# A nanobody against a GreA/GreB C-terminal domain protein

The target was a transcription elongation factor GreA/GreB C-terminal domain-containing protein from Rhodobacterales.

Target sequence: MRTSNEMAIFAGRSGNEAAAIDSRAFASVETMRPLQSFLSKRDFWHLQELRRECAAIEGGVFPLLSHLIRAKLQDAYILNPKEEAGNVATLGSRVTYSIRGTAPQSRTLFDHGFAHDQGGIPIKTFLGVTLLGMKVGQTVQLLNASGTTEPLELVAIPWQVEAK

Starting nanobody, numbered sequentially along the chain: QVQLQESGGGLVQPGGSLRLSCTASESIRSLDSVGWYRQISGKERELVARISIGDGSTDYSDSVKGRFTITRDNTKNTVYLQMNSLKRGDTAVYYCNARGITFYDSEDIWGQGTQVTVSS

Folding the sequences together gives this model.
């Protein structure tokens, strides 16, 4: 299956993207084996809430994202408070990451699209959901709209809100 | 592509009220959020209020808290901004913004803007 992976042009479109997204992306999500993710109790329950919210939205990337979240939650390791020592990406973390080996970017993971002018990554994206629960140094496969994957590395967590 | 149509702007005296409407050309149920921004003459565009389509949570700038209320009507694909206790400092062009979510990021869709003028 070699269609569209060189043409990730479907990423970046508005709420009709799900109808235009290659059916291979849906099949890829259903067959992906989730890599181990490391979630605080707070982030685990937040993702459960997000999964239900995304499942209720009919268009855009949200139906597909709901499936990704479900897969991520199935094999998640739940951190205790002592294990949340700053090397795992949590909600509110500023993360430095690289896609496909390109120059790293630093952006903040947040749970709503309201963050004023911060250039953050909304958790309600494939990138945001994939980054949440990664450990520094981990590389995972990030799904794109063409149904193929590309490597995503979590390089650093320059800043993080303390877990409470 | 989603297009946004604002309405409800106009001239009002201090202490008065207006309700702005933002109607989307397609269902807002596929959007992450819809909000209102304003541009006061000589200043940069600033957030006024925003509502999440999924869970209905809201966010307001400090300057409008307690005076403005954002609501949605999913069946009409419309988001409203009720503006009460208007002040001269609220005079601005008000823009509707819809945020769509892509695979890796978000994108903004803007209305054309509607003028609100608070003057006696």
């Amino acid at each position: 299956m070699r269609t569209s992976n060189e043409m990730a042009i479907f990423a970046g479109r508005s709420g009709n993207e799900a109808a235009a997204i290659d059916s291979r992306a849906f099949a890829s999500v259903e067959t992906m084996r989730p890599l181990q993710s490391f979630l605080s109790k707070r982030d685990f329950w937040h993702l459960q809430e997000l999964r239900r919210e995304c499942a209720a939205i009919e268009g855009g990337v949200f139906p597909l994202l709901s499936h990704l979240i479900r897969a991520k939650l199935q094999d998640a390791y739940i951190l205790n408070p002592k294990e949340e020592a700053g090397n795992v990406a949590t909600l509110g973390s500023r993360v430095t990451y690289s896609i496909r080996g390109t120059a790293p970017q630093s952006r903040t993971l947040f749970d709503h699209g309201f963050a004023h002018d911060q250039g953050g990554i909304p958790i309600k994206t494939f990138l945001g959901v994939t980054l949440l629960g990664m450990k520094v140094g981990q590389t995972v496969q990030l799904l794109n709209a063409s149904g193929t994957t590309e490597p995503l590395e979590l390089v650093a967590i320059p800043w993080q809100v303390e877990a409470k | 592509q989603v297009q946004l149509q604002e309405s409800g702007g106009g001239l009002v005296q201090p202490g008065g009220s207006l309700r702005l409407s933002c109607t989307a050309s397609e269902s807002i149920r596929s959007l992450d959020s819809v909000g209102w921004y304003r541009q006061i003459s000589g200043k940069e565009r600033e957030l006024v209020a925003r509502i999440s389509i999924g869970d209905g949570s809201t966010d307001y700038s400090d300057s409008v808290k307690g005076r403005f209320t954002i609501t949605r009507d999913n069946t009409k694909n419309t988001v409203y901004l009720q503006m009460n206790s208007l002040k001269r400092g609220d005079t601005a062009v008000y823009y509707c913004n819809a945020r769509g979510i892509t695979f890796y990021d978000s994108e903004d869709i803007w209305g054309q803007g509607t003028q609100v003028t608070v003057s006696s």

However plausible, the structures and binding effects described here were all computed, not measured.

## The middle of CDR3, with CDR2

Trial 1 introduced S52R+Y104H into the binder, and predicted binding dropped sharply. Binder Y104 had rested against target I99, L127, L142 and N144, hydrogen-bonding to E150 and the L143 backbone. The variant could not be placed reliably on the target. A smaller, more polar histidine may have suited that largely hydrophobic patch poorly, but the long arginine at position 52 could also have been responsible. The starting sequence remained the working design.

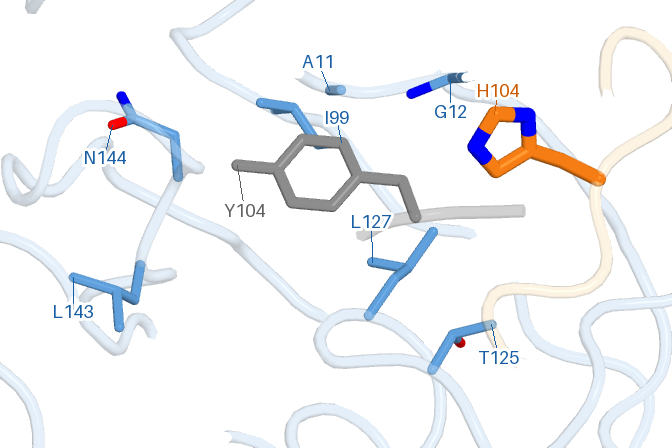
Y104H overlaid on the earlier pose near target I99, L127, L143 and N144, with the old side chain gray, the new one orange and target residues blue. Only one of the repeated predictions is pictured each time, with dashes for its possible hydrogen bonds; only those that persist from model to model count as bonds in the text.

In trial 2, the F103A variant performed far worse than the working design in the prediction. Binder F103 had nestled among target I21, V61, L64, F126, L143, N144 and A145, its backbone hydrogen-bonded to those of F126 and L127. No dependable binding mode emerged with alanine, suggesting that this version of the loop relied on the ring as a hydrophobic anchor.

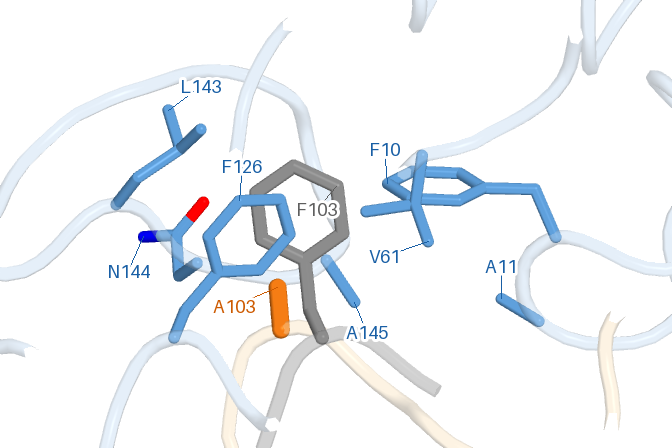
F103A beside target V61, F126, L143 and A145.

Next to the working design, the T102W variant of trial 3 was predicted to bind far worse. Binder T102 had only grazed target G12, V61 and T125, so there was little contact to lose. The loop as it then stood may have been unable to accommodate a bulky indole, though the variant's placement was too uncertain to show this.

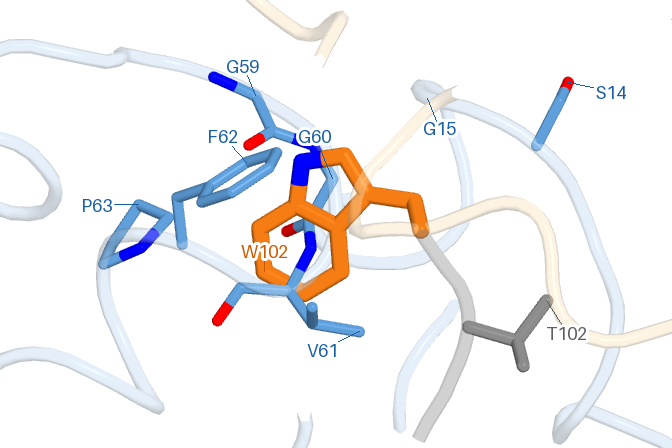
T102W overlaid on the earlier pose, near target S14, G15, G60 and V61.

## CDR1 and the edges of the interface

The D108E variant of trial 4 was compared with the working design, and its modelled binding was judged about equivalent. Binder D108 had made no lasting contact. With the longer glutamate, the binder shifted and a negative charge lay near target D117, a pairing that offered no attraction but apparently cost little. The substitution was not kept.

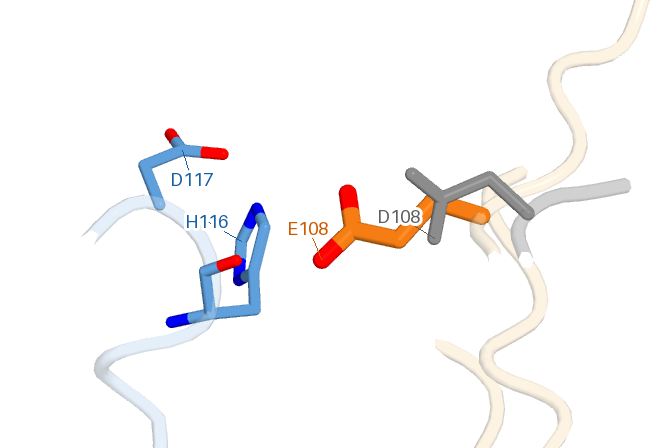
D108E near target H116 and D117.

With E26L+S30M in trial 5, the predicted complex weakened greatly. Binder E26 had brushed target N16, and binder S30 had sat against G59 in a target loop. Both polar side chains became hydrophobic, and no trustworthy pose remained to show which change did the damage.

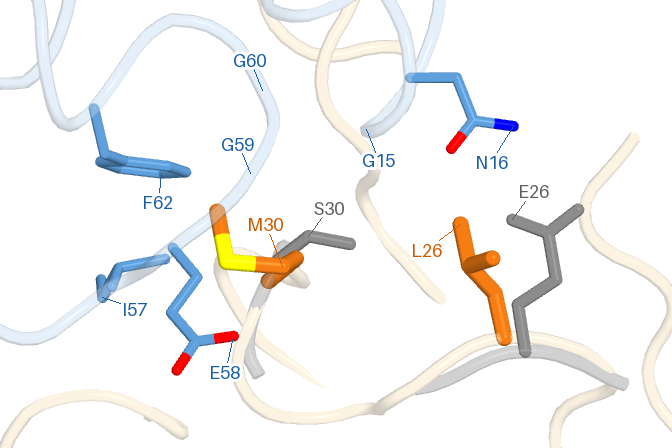
E26L+S30M overlaid on the earlier pose, near target N16, I57 and G59.

With S30D, in trial 6, the target was expected to be held about as tightly as before. The aspartate touched target G60 as well as G59, and the pose moved. Binder D32 gained contact with target F62 and binder I101 with target K124, while binder Y104 lost touch with target I99. These changes may have offset one another, and the working design kept S30.

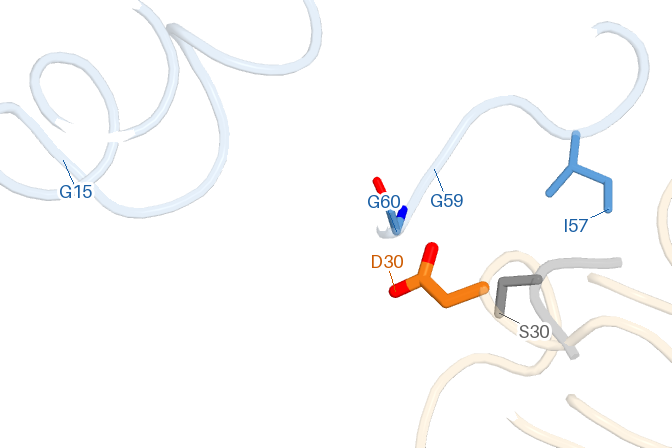
S30D beside target I57, G59 and G60.

Trial 7 tested I51V+I109Y, and predicted binding held roughly steady. Neither position engaged the target consistently before or after, which probably explained the tolerance. Elsewhere, binder Y37 came against target H116 and hydrogen-bonded to it, without evident benefit. Neither substitution was retained.

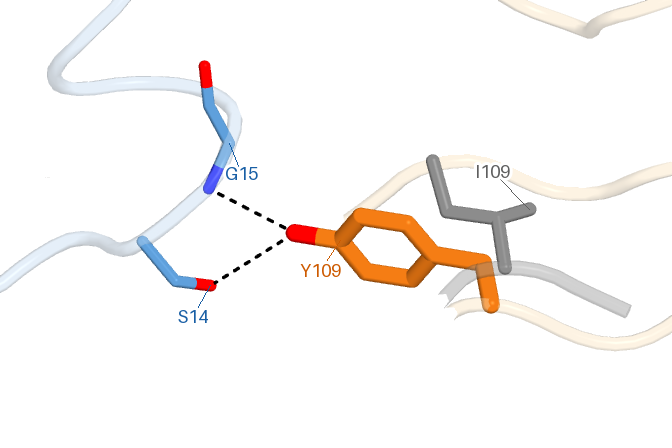
I109Y with target S14 and G15.

## CDR3 positions 100 to 103, with CDR1 and CDR2

In trial 8, the S30D+T102W+F103A variant performed far worse than the working design in the model. It had no reliable placement from which to read contacts. Each CDR3 substitution had already been damaging alone in this background, and a tryptophan at 102 evidently did not make up for the ring removed from 103.

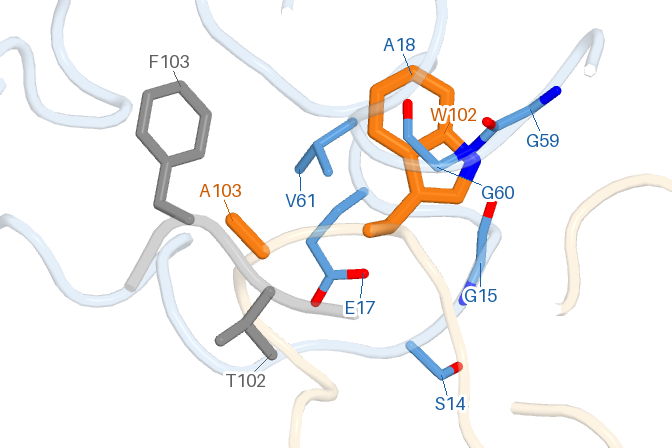
T102W+F103A overlaid on the earlier pose, near target S14, E17, A18 and V61.

Compared with the working design, the I53T+G100I+F103A variant of trial 9 was predicted to bind better, and it became the new working design. Binder A103 preserved the backbone hydrogen bonds to target F126 and L127 and still touched F126 and A145, although the ring's other contacts were gone. Binder D32 gained contact with target F62, and binder Y104 lost its hydrogen bond to the target L143 backbone.

Binder positions 53 and 100 had no persistent target contact in either form, so the contacts did not explain the gain. Yet F103A alone had been very harmful, implying that one or both companions changed what the loop needed. Replacing flexible glycine with branched isoleucine might have stiffened CDR3 enough to hold the backbone pairing without the ring, but no variant isolated that effect.

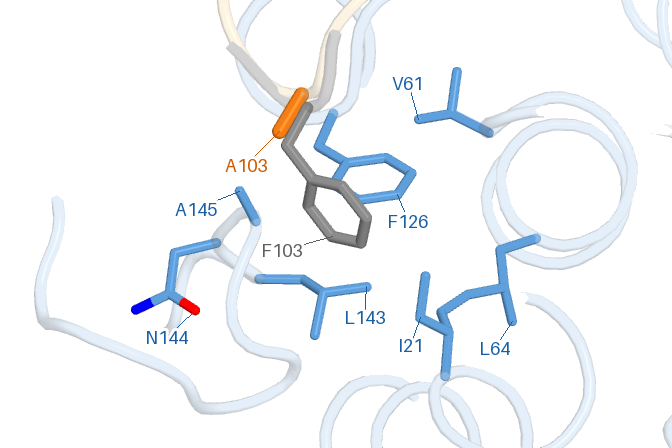
F103A among target I21, V61, L64, F126 and A145.

The D55T+T102W variant of trial 10 was set against this working design, and its computed binding was judged better. Binder D55 had lain near the like charges of target E49 and E53, whereas neutral threonine settled against E53. At binder position 102, glancing contact with target V61 and T125 gave way to an indole lying against target A11 and R13.

Relief of repulsion, added contact surface or both could have helped. T102W had been harmful in the starting sequence, so its effect appeared to depend on the surrounding residues. Both substitutions were carried forward.

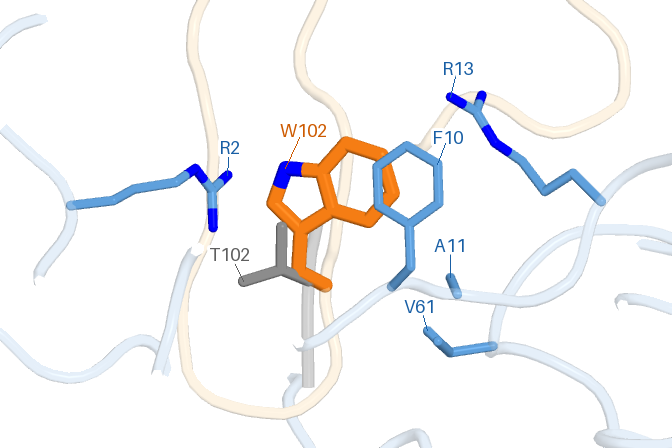
T102W beside target F10, A11, R13 and V61.

## Around target K124, H112 and I57

Owing to D32P, the modelled complex weakened greatly in trial 11. Binder D32 had formed a salt bridge with target K124 and leaned on target F62. Proline kept the F62 contact but could not pair with the lysine, and binder S30 also came away from target G59. The lost charge pair was a likely cause, perhaps compounded by proline's constraint on the CDR1 backbone.

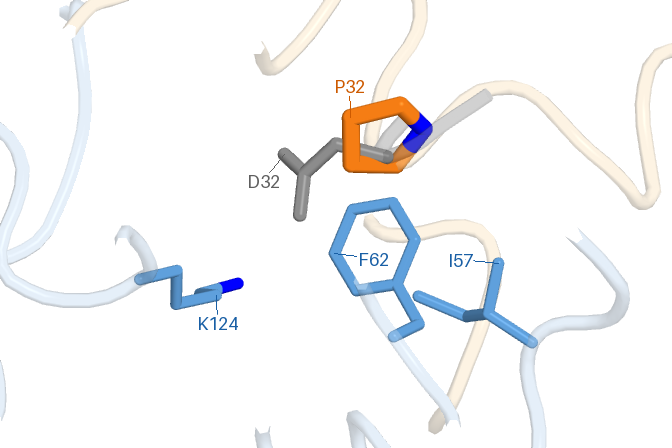
D32P near target I57, F62 and K124.

With R99M, in trial 12, the target was expected to be held more weakly. Binder R99 had only skimmed target H112, G113 and F114, while methionine lay against target H116 instead. Such light contacts did not readily account for the decline, though arginine's charge or hydrogen-bonding capacity may have suited this loop better. R99 stayed.

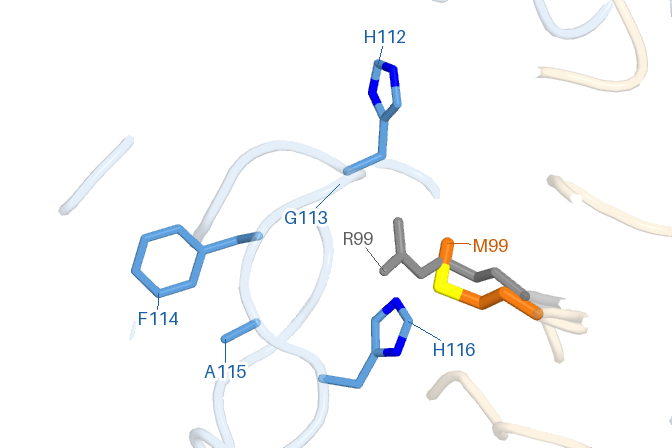
R99M alongside target H112, G113, F114 and H116.

Trial 13 tried D32Y, and binding fell steeply according to the model. Tyrosine contacted target E53, F62 and K124 and hydrogen-bonded to E53 and K124, so it looked well connected. Like proline, however, it removed the salt bridge. Together the two variants suggested that a compact negative charge facing target K124 was worth more than added neutral contacts, and the working design kept D32.

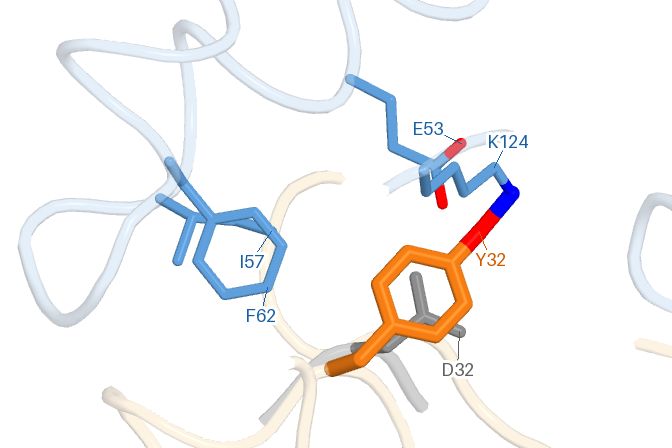
D32Y among target E53, I57, F62 and K124.

In trial 14, the L31F+G54H variant was predicted to perform worse than the working design. Binder L31 had made faint contact with target I57 and F62, which phenylalanine did not maintain. Histidine at 54 reached target I57, where glycine had only grazed E53, A56 and I57. The binder shifted, parting its S30 from target G59 and its T55 from target E53. Extra bulk at either site may have displaced the loops, and neither substitution was kept.

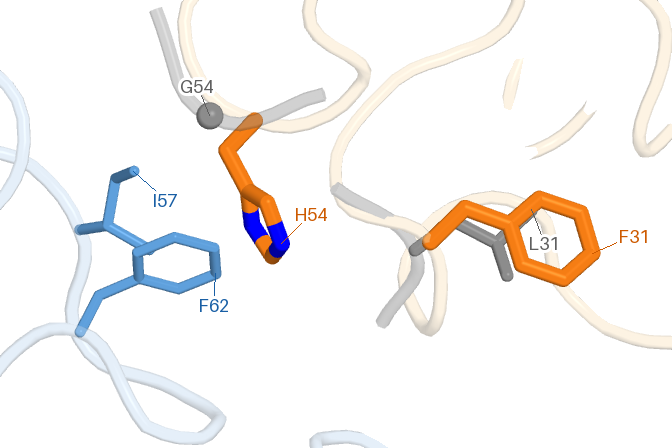
L31F+G54H near target I57 and F62, with the old binder overlaid on the new pose.

## Along CDR3, and CDR1 position 30

Next to the working design, the D105N variant of trial 15 was modelled as binding about equally well. The salt bridge from binder D105 to target R107 became a hydrogen bond to the same arginine. A neutral polar partner therefore seemed sufficient here, unlike at binder position 32. The working design retained D105.

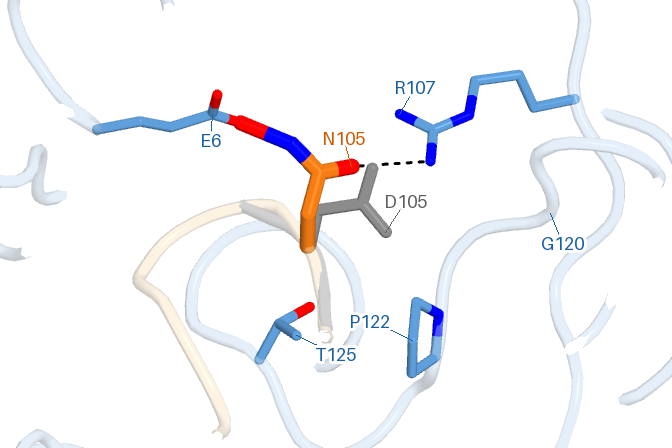
D105N near target R107, G120 and P122.

The I101M variant of trial 16 was weighed against the working design, and its predicted binding was judged better. Binder I101 had touched target V61, F62 and T125. Methionine kept F62 and exchanged the others for target H112, P122 and K124, probably because its longer, unbranched chain could follow the surface further. In CDR2, binder S52 gained a hydrogen bond to target E53 and binder T53 met target I57, so some of the benefit may have been indirect. I101M joined the working design.

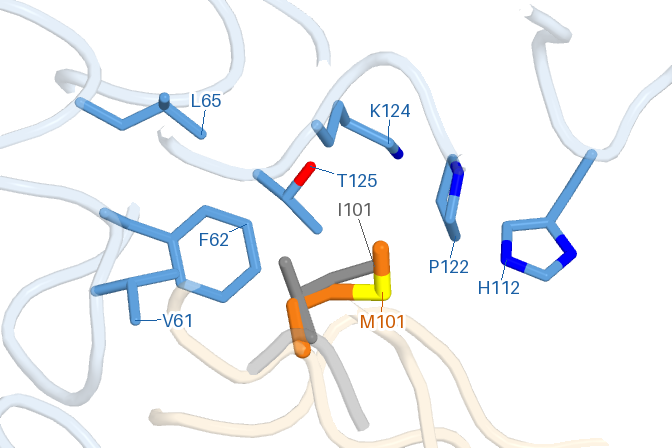
I101M among target F62, H112, P122 and K124.

Owing to S30D, the predicted complex weakened severely in trial 17. Binder S30 had still rested on target G59, and the variant could not be positioned with confidence. The same substitution had been about neutral in trial 6, where the pose shifted. The remodelled interface may have been less able to absorb such a movement, but the contacts gave no firm explanation. Serine stayed.

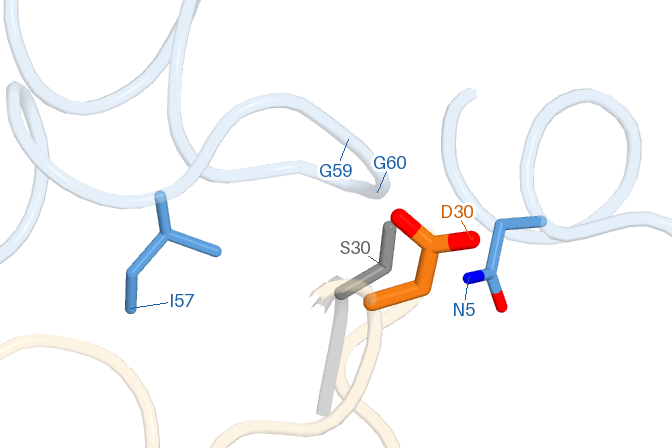
S30D overlaid on the earlier pose, near target I57, G59 and G60.

With A103V+S106T+E107D, in trial 18, the target was expected to be held much more weakly. Valine made the same contacts as alanine. Binder position 106 traded a hydrogen bond with target H112 for one with D117 and a contact with P122. Shortening binder E107 to aspartate removed its salt bridge and close contact with target R13.

Binder Y104 gained contact with target F126, and binder D32 moved away from the like charge of target E53, but binder S52 and T53 lost their holds on target E53 and I57. The broken salt bridge was a plausible contributor, although the three substitutions were not separated. None was adopted.

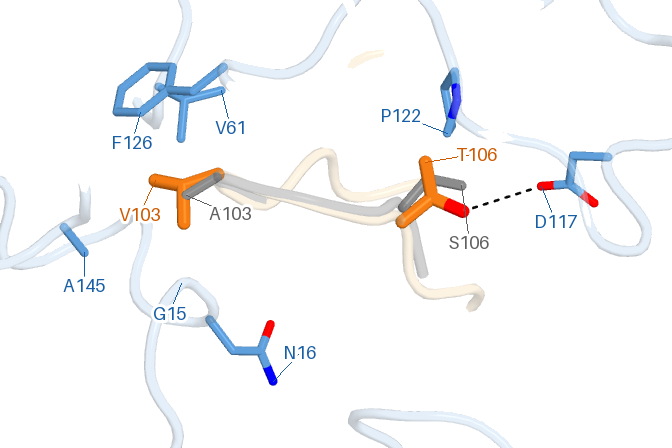
A103V+S106T near target V61, D117, P122, F126 and A145.

## The whole interface

The best design came from trial 16 and carried I53T+D55T+G100I+I101M+T102W+F103A. It was predicted to bind far better than the starting nanobody, with a confidently modelled interface.

Final sequence: QVQLQESGGGLVQPGGSLRLSCTASESIRSLDSVGWYRQISGKERELVARISTGTGSTDYSDSVKGRFTITRDNTKNTVYLQMNSLKRGDTAVYYCNARIMWAYDSEDIWGQGTQVTVSS

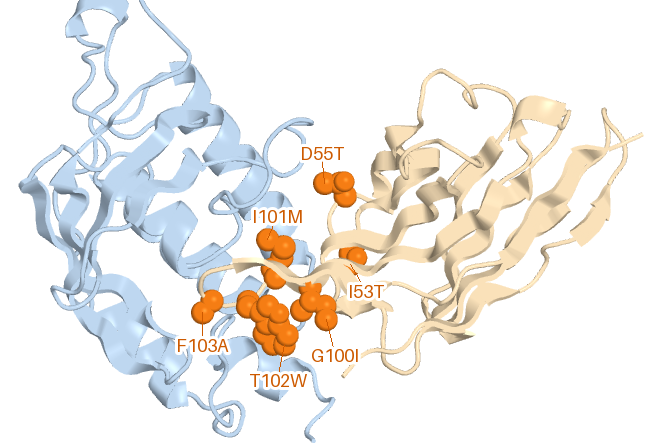
The whole final complex, with the target pale blue, the binder pale orange and side chains that differ from the start as orange spheres.

The predictions favored an interface carried by CDR3. Binder position 103 paired its backbone with target F126 and L127, while Y104 covered the hydrophobic patch at target I99, L127 and L142 and hydrogen-bonded to E150. Flexible methionine was preferred to isoleucine at binder position 101. A small A103 and an aromatic W102 were accommodated, but only in designs that also carried T53 and I100.

Around this core, the favored binder placed acidic D32 against target K124 and the longer acidic E107 against target R13, with its R99 and S106 hydrogen-bonding to target H112. Either aspartate or asparagine at 105 served target R107. Small neutral residues at binder positions 52 and 55 faced target E53, and serine at 30 was the safest partner tried for target G59.

The predictions argued against removing the charge at binder position 32 or 99 and, less conclusively, against adding bulk at 31, 52 or 54, replacing Y104 or shortening E107. They also cautioned against assuming that a substitution would behave the same way once other positions had changed.